User: The target is Host sigma70-binding protein.

Target sequence: MPYNETIKEIISIASVLIKFGCEDILNNQELFVSFLNELGLKSPSGEEFTRAGFRQMMKRLPADQREELVEMFNQGHRDINHQMVMYTNSN

Starting nanobody, numbered sequentially like the target: QVQLVETGGGLVQTGGSLRLSCKASGRIDDLFAVGWFRQAPGKERDFVAKIIIIVDSTTYADSVKGRFTISRDNASNMVYLLMNNLKPEDTAVYYCAAGTKFVKTLSRPESYDYWGQGTQVTVSS

Here is the predicted structure of the unmutated complex.
């Protein structure tokens, strides 16, 4: 799956987790990566996500592009944008 | 407290089909996941299939992919396991299980808090 489509899927999953009150999964990067793999989502390379690979993928996403994608899924939902920024700022 | 009751087991010939049903006493929408496991004599409970309720995501063990389908019906508060092209190695007691949260994985019995009593599936030659 292309990089941009993978990011869209991740944002969609995060939006569902927020809607249904499952933010504990989002707030723990290791747990969120495990959840993505449990859903069968694959990284752009076709492999399972690792924490390091997930972090690198988030760091490569330009801030303007991230904000545009978040607005598309949730009309500028503040929690999703904040969580995406937290992923890019770690390490 | 959630009670789970499995039905639909029985004796079937190789290549046949069965549909297992799992009725939950509480609302399915309040669960995080529902899974099917199976246990042959002398073996551990093996993962068969699961559905993660809030995202409606289904996953299968490699040995059953393409033959089995897990689904749910919110109106009847039921989860189903449709088993096609059954083989003698599918012979086992089948268990429905429910979990209320995600911790590590949903492919292990330890991840599920509530269990049915099981239904026997026997596939003859």
């Amino acid at each position: 799956m292309p990089y941009n489509e993978t990011i869209k899927e991740i944002i969609s999953i995060a939006s569902v987790l927020i809607k249904f009150g499952c933010e504990d999964i989002l707030n723990n990067q290791e747990l969120f990566v495990s959840f993505l793999n449990e859903l069968g989502l694959k990284s752009p390379s076709g492999e399972e996500f690792t924490r390091a690979g997930f972090r690198q993928m988030m760091k490569r996403l330009p801030a303007d592009q991230r904000e545009e994608l978040v607005e598309m899924f949730n009309q500028g939902h503040r929690d999703i944008n904040h969580q995406m920024v937290m992923y890019t700022n770690s390490n | 407290q959630v009670q789970l009751v499995e039905t639909g087991g029985g004796l079937v010939q190789t290549g046949g089909s069965l549909r297992l049903s799992c009725k939950a006493s509480g609302r399915i929408d309040d669960l995080f996941a529902v899974g099917w496991f199976r246990q042959a004599p002398g073996k551990e409970r093996d993962f068969v299939a699961k559905i993660i309720i809030i995202v409606d995501s289904t996953t299968y063990a490699d040995s059953v992919k393409g033959r089995f389908t897990i689904s749910r019906d919110n109106a009847s508060n039921m989860v189903y396991l449709l088993m096609n092209n059954l083989k003698p190695e599918d012979t086992a007691v089948y268990y429905c299980a429910a979990g209320t949260k995600f911790v590590k994985t949903l492919s292990r019995p330890e991840s599920y808090d509530y269990w049915g009593q099981g239904t026997q599936v026997t596939v003859s030659s």

Advisor: All structures and effects described here are computed predictions, with no binding measurements behind them.

User: What does the nanobody mutation F32L do?

Advisor: It is predicted to be neutral. F32 in CDR1 rests against the target's C22, I25 and F35, whereas the smaller leucine keeps no lasting contact. The nanobody's I52 gains a contact with target L39, which may offset the loss. The starting design remains the parent sequence.

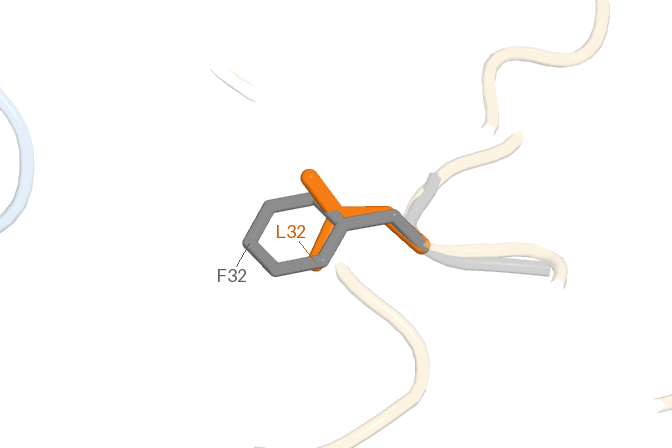
F32L, with the old nanobody laid onto the new pose and no target residue near enough to draw; close-ups show old side chains in gray, new ones in orange and target residues in blue. Here and below, any dashes link polar atoms that lie close in one sampled model; some don't hold up in repeat predictions, and the text doesn't count them.

User: What about G99R/K101N in CDR3?

Advisor: This mutant is predicted to bind more weakly. Neither G99 nor K101 touches the target consistently, and the mutant cannot be placed reliably, so contacts do not explain the result. The loop's shape may suffer, but neither mutation can be singled out, and neither is kept.

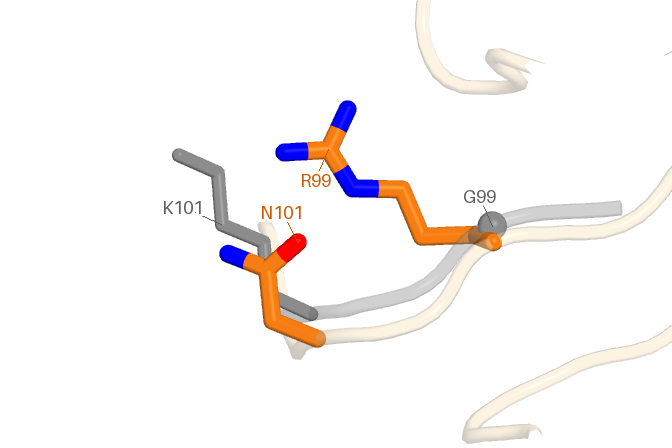
G99R/K101N, with no target residue close enough to draw.

User: How does L106Y fare?

Advisor: Predicted affinity falls. L106 in CDR3 lies against target E38 and hydrogen-bonds to it through its own backbone. With tyrosine, the binding arrangement becomes uncertain. The backbone could still make that bond in principle, so the larger ring may be disturbing its position. Leucine stays.

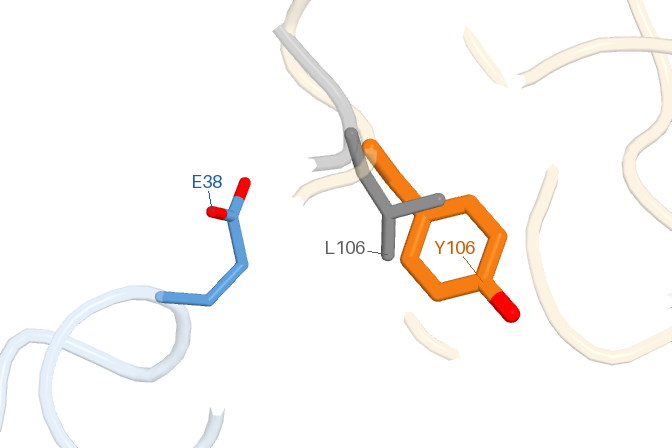
L106Y laid onto the earlier design's pose, beside target E38.

User: And V55F in CDR2?

Advisor: The mutant is predicted to bind more tightly. Valine reaches only the target's V16, while phenylalanine contacts I13, V16, L17, F35 and L39. These helical residues form a hydrophobic patch, and the large ring probably shields more of it from water. V55F becomes the parent sequence.

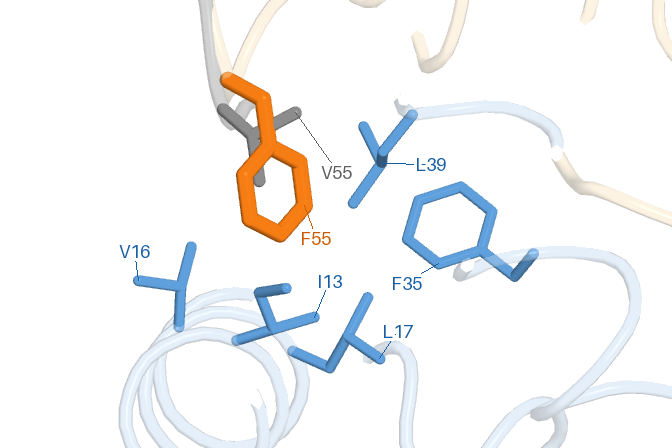
V55F with target I13, V16, L17, F35 and L39.

User: What happens with K50Y/I54F on that parent sequence?

Advisor: The pair is predicted to be strongly deleterious, and no dependable complex emerges. In the parent's CDR2, K50 lies against target E38 and forms a salt bridge with it, while I54 touches target F20. Tyrosine removes the positive charge, and phenylalanine may crowd its neighbours. Either could be responsible, and both are dropped.

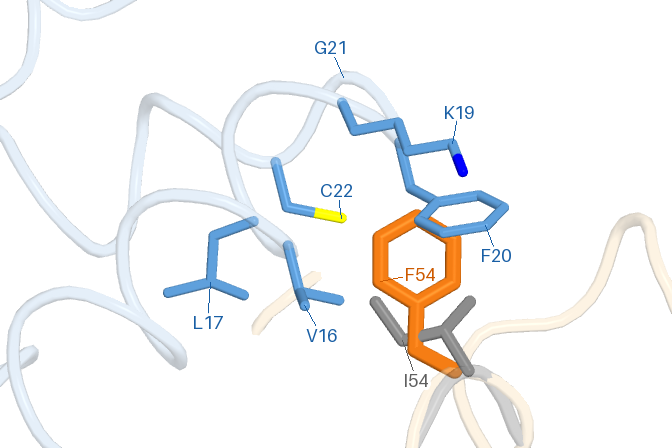
I54F laid onto the earlier design's pose, with target V16, L17, K19, F20, G21 and C22.

User: What is the effect of I52L?

Advisor: Predicted affinity falls sharply. I52 in CDR2 sits against the ring of target F35, and with leucine the nanobody has no well-defined placement. Leucine is just as large and similarly hydrophobic, but it branches farther from the backbone, which suggests that shape matters here. Isoleucine is retained.

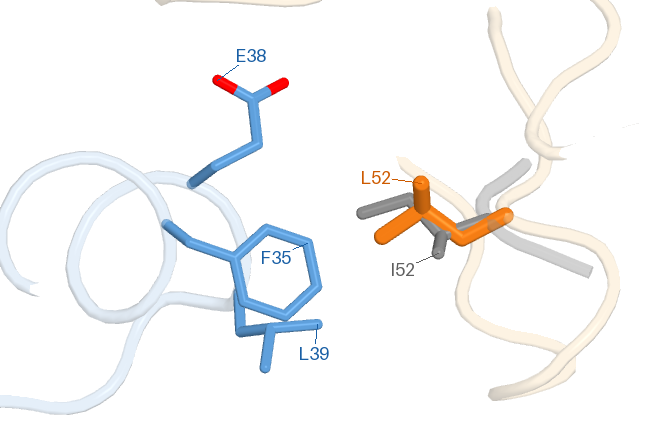
I52L with target F35, E38 and L39.

User: How about S57R/F102L?

Advisor: This mutant is predicted to bind far more weakly, and its position on the target is unresolved. S57 in CDR2 only grazes target L39, but F102 in CDR3 spreads across target I25, L31, S34, F35 and E38. Losing that broad ring is a plausible cause, though a bulky, charged arginine near L39 could also hurt. The parent sequence is unchanged.

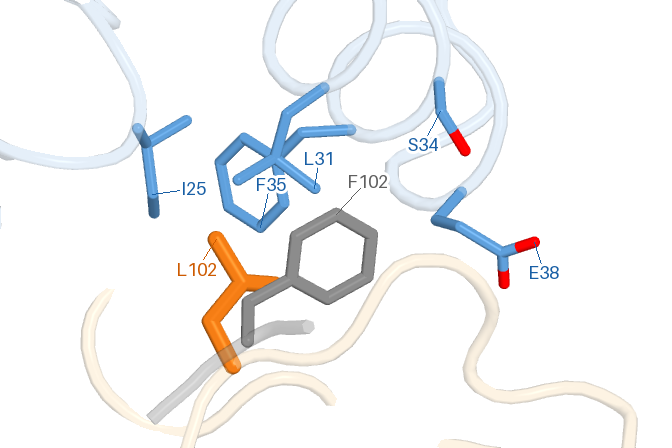
F102L with target I25, L31, S34, F35 and E38.

User: What does I28T in CDR1 do?

Advisor: It is predicted to be strongly deleterious in this parent sequence. I28 has no persistent contact with the target, and the mutant yields no trustworthy complex to inspect, so the contacts offer no explanation. I28 stays.

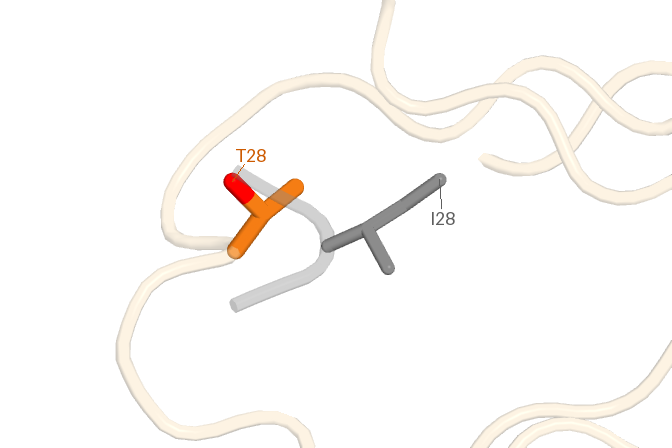
I28T laid onto the earlier design's pose, with no target residue close enough to draw.

User: And L106I?

Advisor: Much weaker binding is predicted. The parent's leucine provides side-chain contact and a backbone hydrogen bond to target E38, while the isoleucine mutant cannot be positioned with any certainty. Since tyrosine also fares poorly, hydrophobic character alone seems insufficient, and leucine's shape may help hold the backbone toward E38. The mutation is discarded.

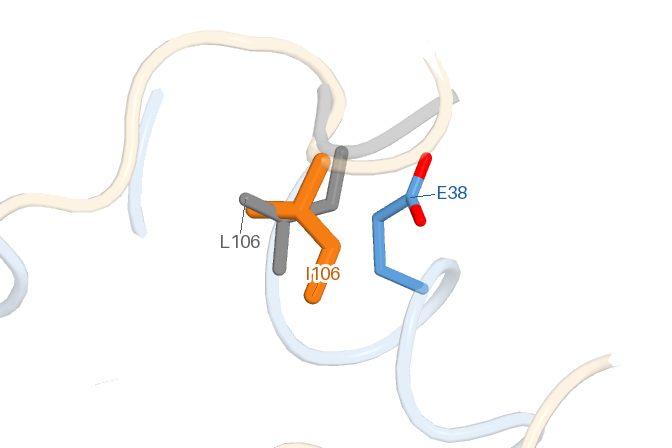
L106I beside target E38.

User: What comes of K50T?

Advisor: Predicted affinity drops steeply, and the binding mode is left unclear. Threonine is short and uncharged, so it cannot reproduce lysine's salt bridge with target E38. As a single mutation, this is more direct evidence than K50Y/I54F that position 50 needs reach, positive charge or both. K50 is kept.

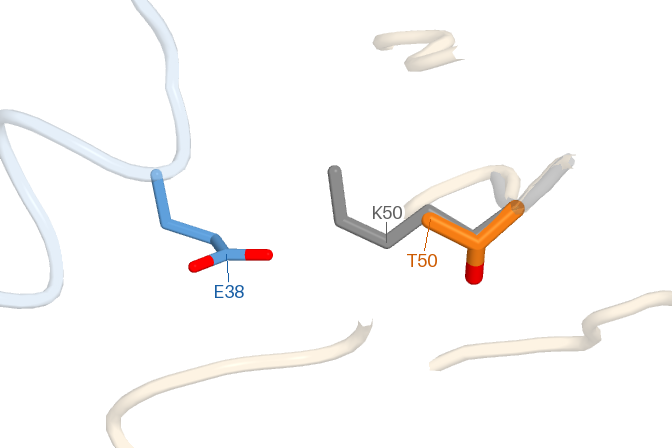
K50T laid onto the earlier design's pose, beside target E38.

User: How does I52N compare with the parent sequence?

Advisor: It is predicted to bind far more weakly, with no reliable placement. Asparagine puts a polar amide where isoleucine offers a hydrocarbon surface to target F35. Taken with I52L, this suggests a site that depends on isoleucine's particular nonpolar shape, so the parent sequence stands.

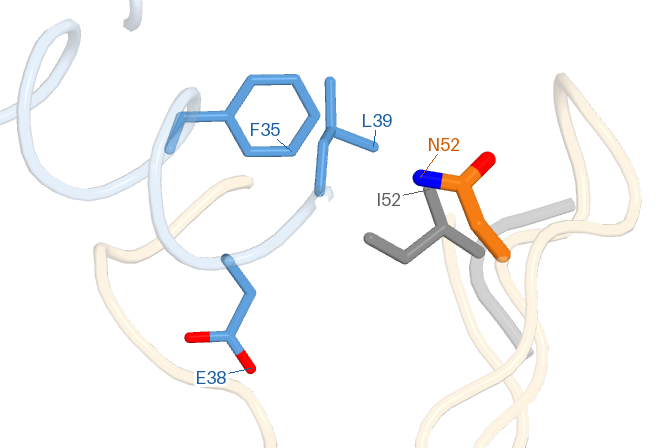
I52N laid onto the earlier design's pose, with target F35, E38 and L39.

User: What about F102Y?

Advisor: Predicted affinity rises. Tyrosine preserves the ring's contacts with target I25, L31, S34, F35 and E38, and adds hydrogen bonds to the side chain and backbone of S34 and to E38. This part of the target offers polar groups beside a hydrophobic surface, which probably suits a ring tipped with a hydroxyl. F102Y joins V55F in the parent sequence.

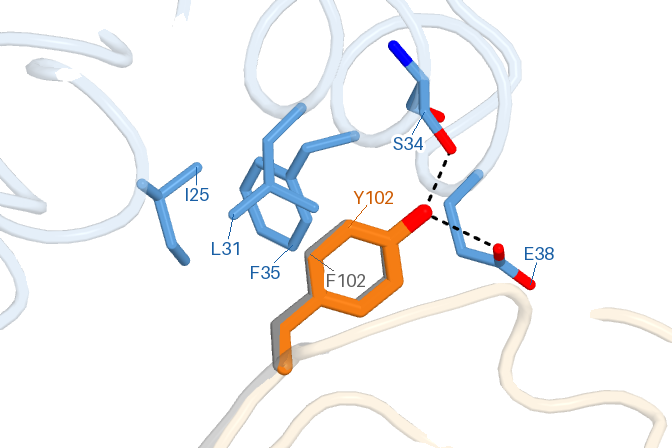
F102Y with target I25, L31, S34, F35 and E38.

User: What does K104R/L106N do in CDR3?

Advisor: It is predicted to be highly deleterious. In the parent, K104 brushes target L31 and E38, and L106 makes its close contact and backbone hydrogen bond with E38. Neither replacement stays in touch with the target.

The losses spread, too: the nanobody's K50 no longer nestles against E38, and Y102 loses its packing against target S34 and its bond to that residue's backbone. The other results at 106 make L106N a suspect, but K104R may contribute. Neither is carried forward.

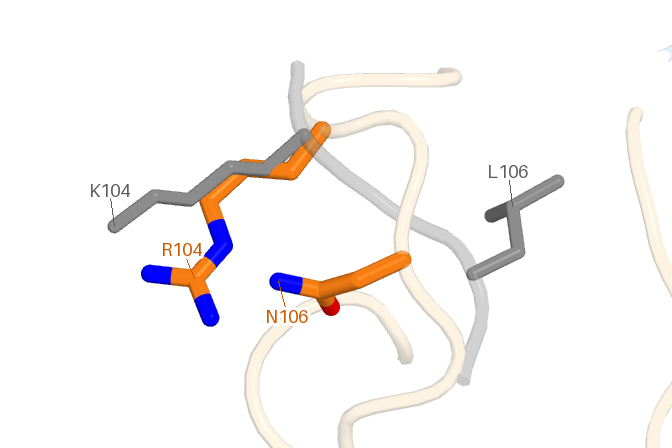
K104R/L106N, with the old nanobody laid onto the new pose and no target residue close enough to draw.

User: And T59R in CDR2?

Advisor: This mutation is predicted to be beneficial. Threonine makes only glancing contact with target E38, whereas the longer arginine hydrogen-bonds to the backbone of target N37. Arginine is a good donor for backbone carbonyls, and its charge may also suit the neighbourhood of the acidic E38. T59R is added to the parent sequence.

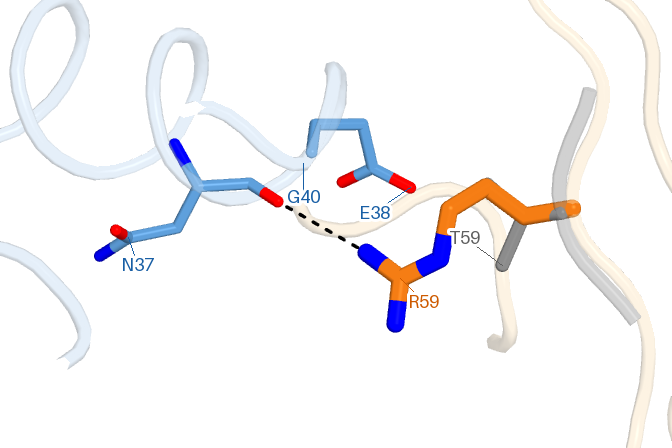
T59R with target N37, E38 and G40.

User: How does K50R/V103T fare?

Advisor: Tighter binding is predicted. R50 does what K50 does in the current parent: it lies against target E38, forms the salt bridge and hydrogen-bonds to E38's backbone. In CDR3, T103 skims target L31 just as valine does. Elsewhere in the nanobody, R59 gains close contact with E38, while Y102 loses its hydrogen bond to that residue.

These shifts do not clearly explain the gain, and neither mutation can take the credit alone. The result does fit a preference for a long, positive side chain at 50. Both mutations enter the parent sequence.

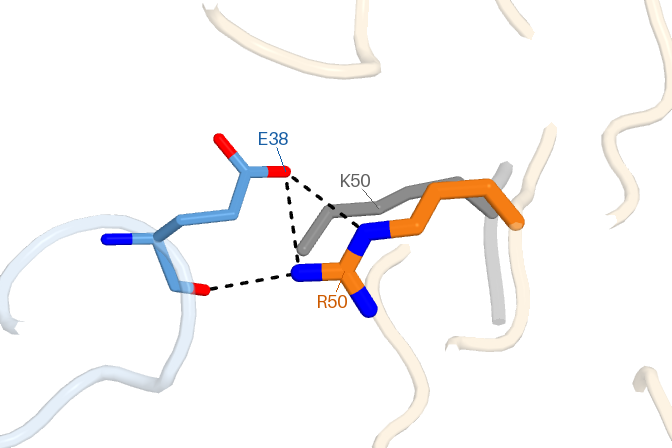
K50R beside target E38.

User: What happens with I52R/R59E?

Advisor: Predicted affinity falls a long way, and no convincing complex forms in the model. I52R replaces the hydrophobic partner of target F35 with a long, charged side chain. The parent's R59 rests against target E38 and hydrogen-bonds to the backbones of N37 and E38. Glutamate cannot donate those bonds and may repel E38. Both mutations could plausibly hurt, and the parent sequence keeps neither.

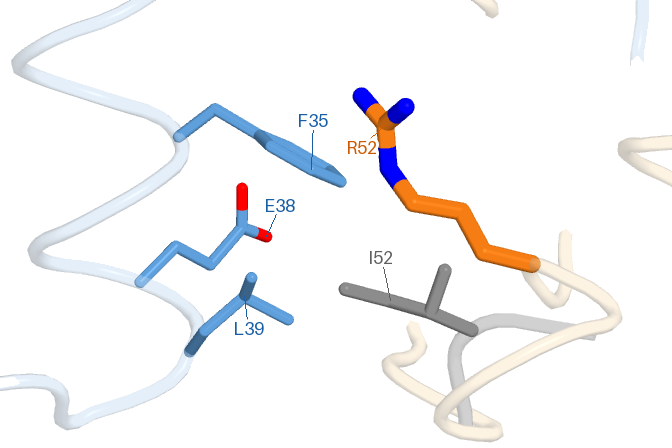
I52R with target F35, E38 and L39.

User: What about I28T/T105G?

Advisor: The pair is predicted to be neutral. Position 28 stays out of steady contact with either side chain. In CDR3, T105 hydrogen-bonds to target E38, while glycine only just reaches it, so that bond appears dispensable in this setting.

I28T alone is predicted to be strongly deleterious in an earlier parent sequence. The intervening mutations or T105G may account for the difference, but the contacts do not settle it. The parent sequence stays as it is.

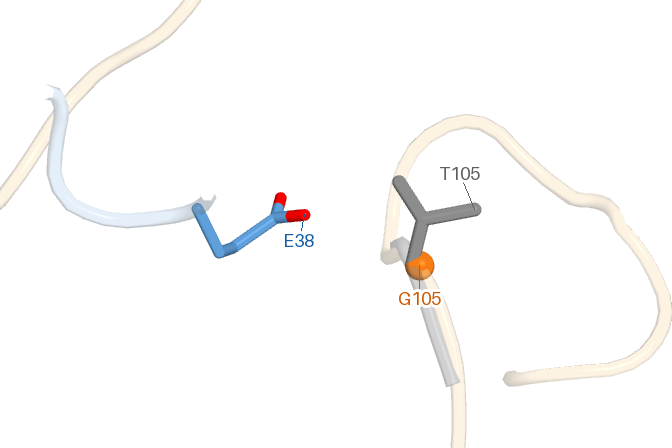
T105G beside target E38.

User: Which design is best overall?

Advisor: It is the current parent sequence, carrying K50R/V55F/T59R/F102Y/V103T. It is predicted to bind far more tightly than the starting nanobody, and its interface is modelled with confidence.

Final sequence: QVQLVETGGGLVQTGGSLRLSCKASGRIDDLFAVGWFRQAPGKERDFVARIIIIFDSTRYADSVKGRFTISRDNASNMVYLLMNNLKPEDTAVYYCAAGTKYTKTLSRPESYDYWGQGTQVTVSS

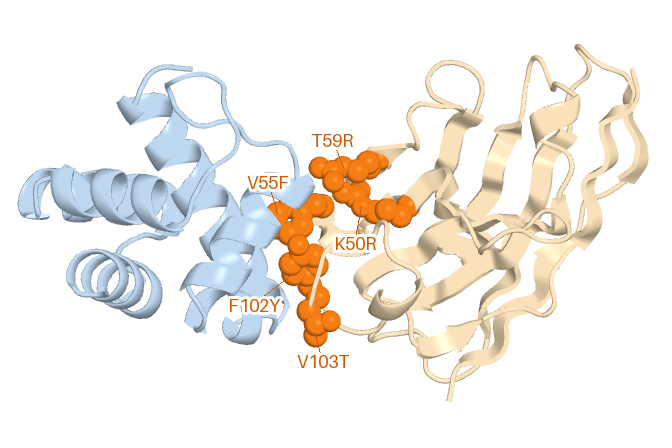
The whole final complex, with the target in pale blue, the nanobody in pale orange and the side chains that differ from the start as orange spheres.

User: What does this target want from a binder?

Advisor: The predictions favor broad coverage of the hydrophobic surface around target F35, together with polar partners for target E38. On the nanobody, that means a large ring at 55, where phenylalanine spans target I13, V16, L17, F35 and L39, and isoleucine at 52 against F35. Tyrosine suits 102, combining aromatic contact with hydrogen bonds to target S34. The nanobody's I54 covers target V16 and F20, and its F32 covers C22, I25 and F35, although leucine is tolerated at 32.

Around E38, the predictions favor long, positive side chains: lysine or arginine at 50 for the salt bridge, and arginine at 59 for the backbones of target N37 and E38. Leucine is preferred at 106, where the nanobody's backbone bonds to E38, while the hydrogen bond from T105 seems less important.

The predictions argue against losing the charge at 50 and against replacing I52 or L106, even with a close chemical relative. Removing the ring at 102 and placing an acid at 59 also look unfavorable, though each appears only alongside another mutation. Loop positions without steady target contact, such as 28, 99 and 101, should not be assumed free to change.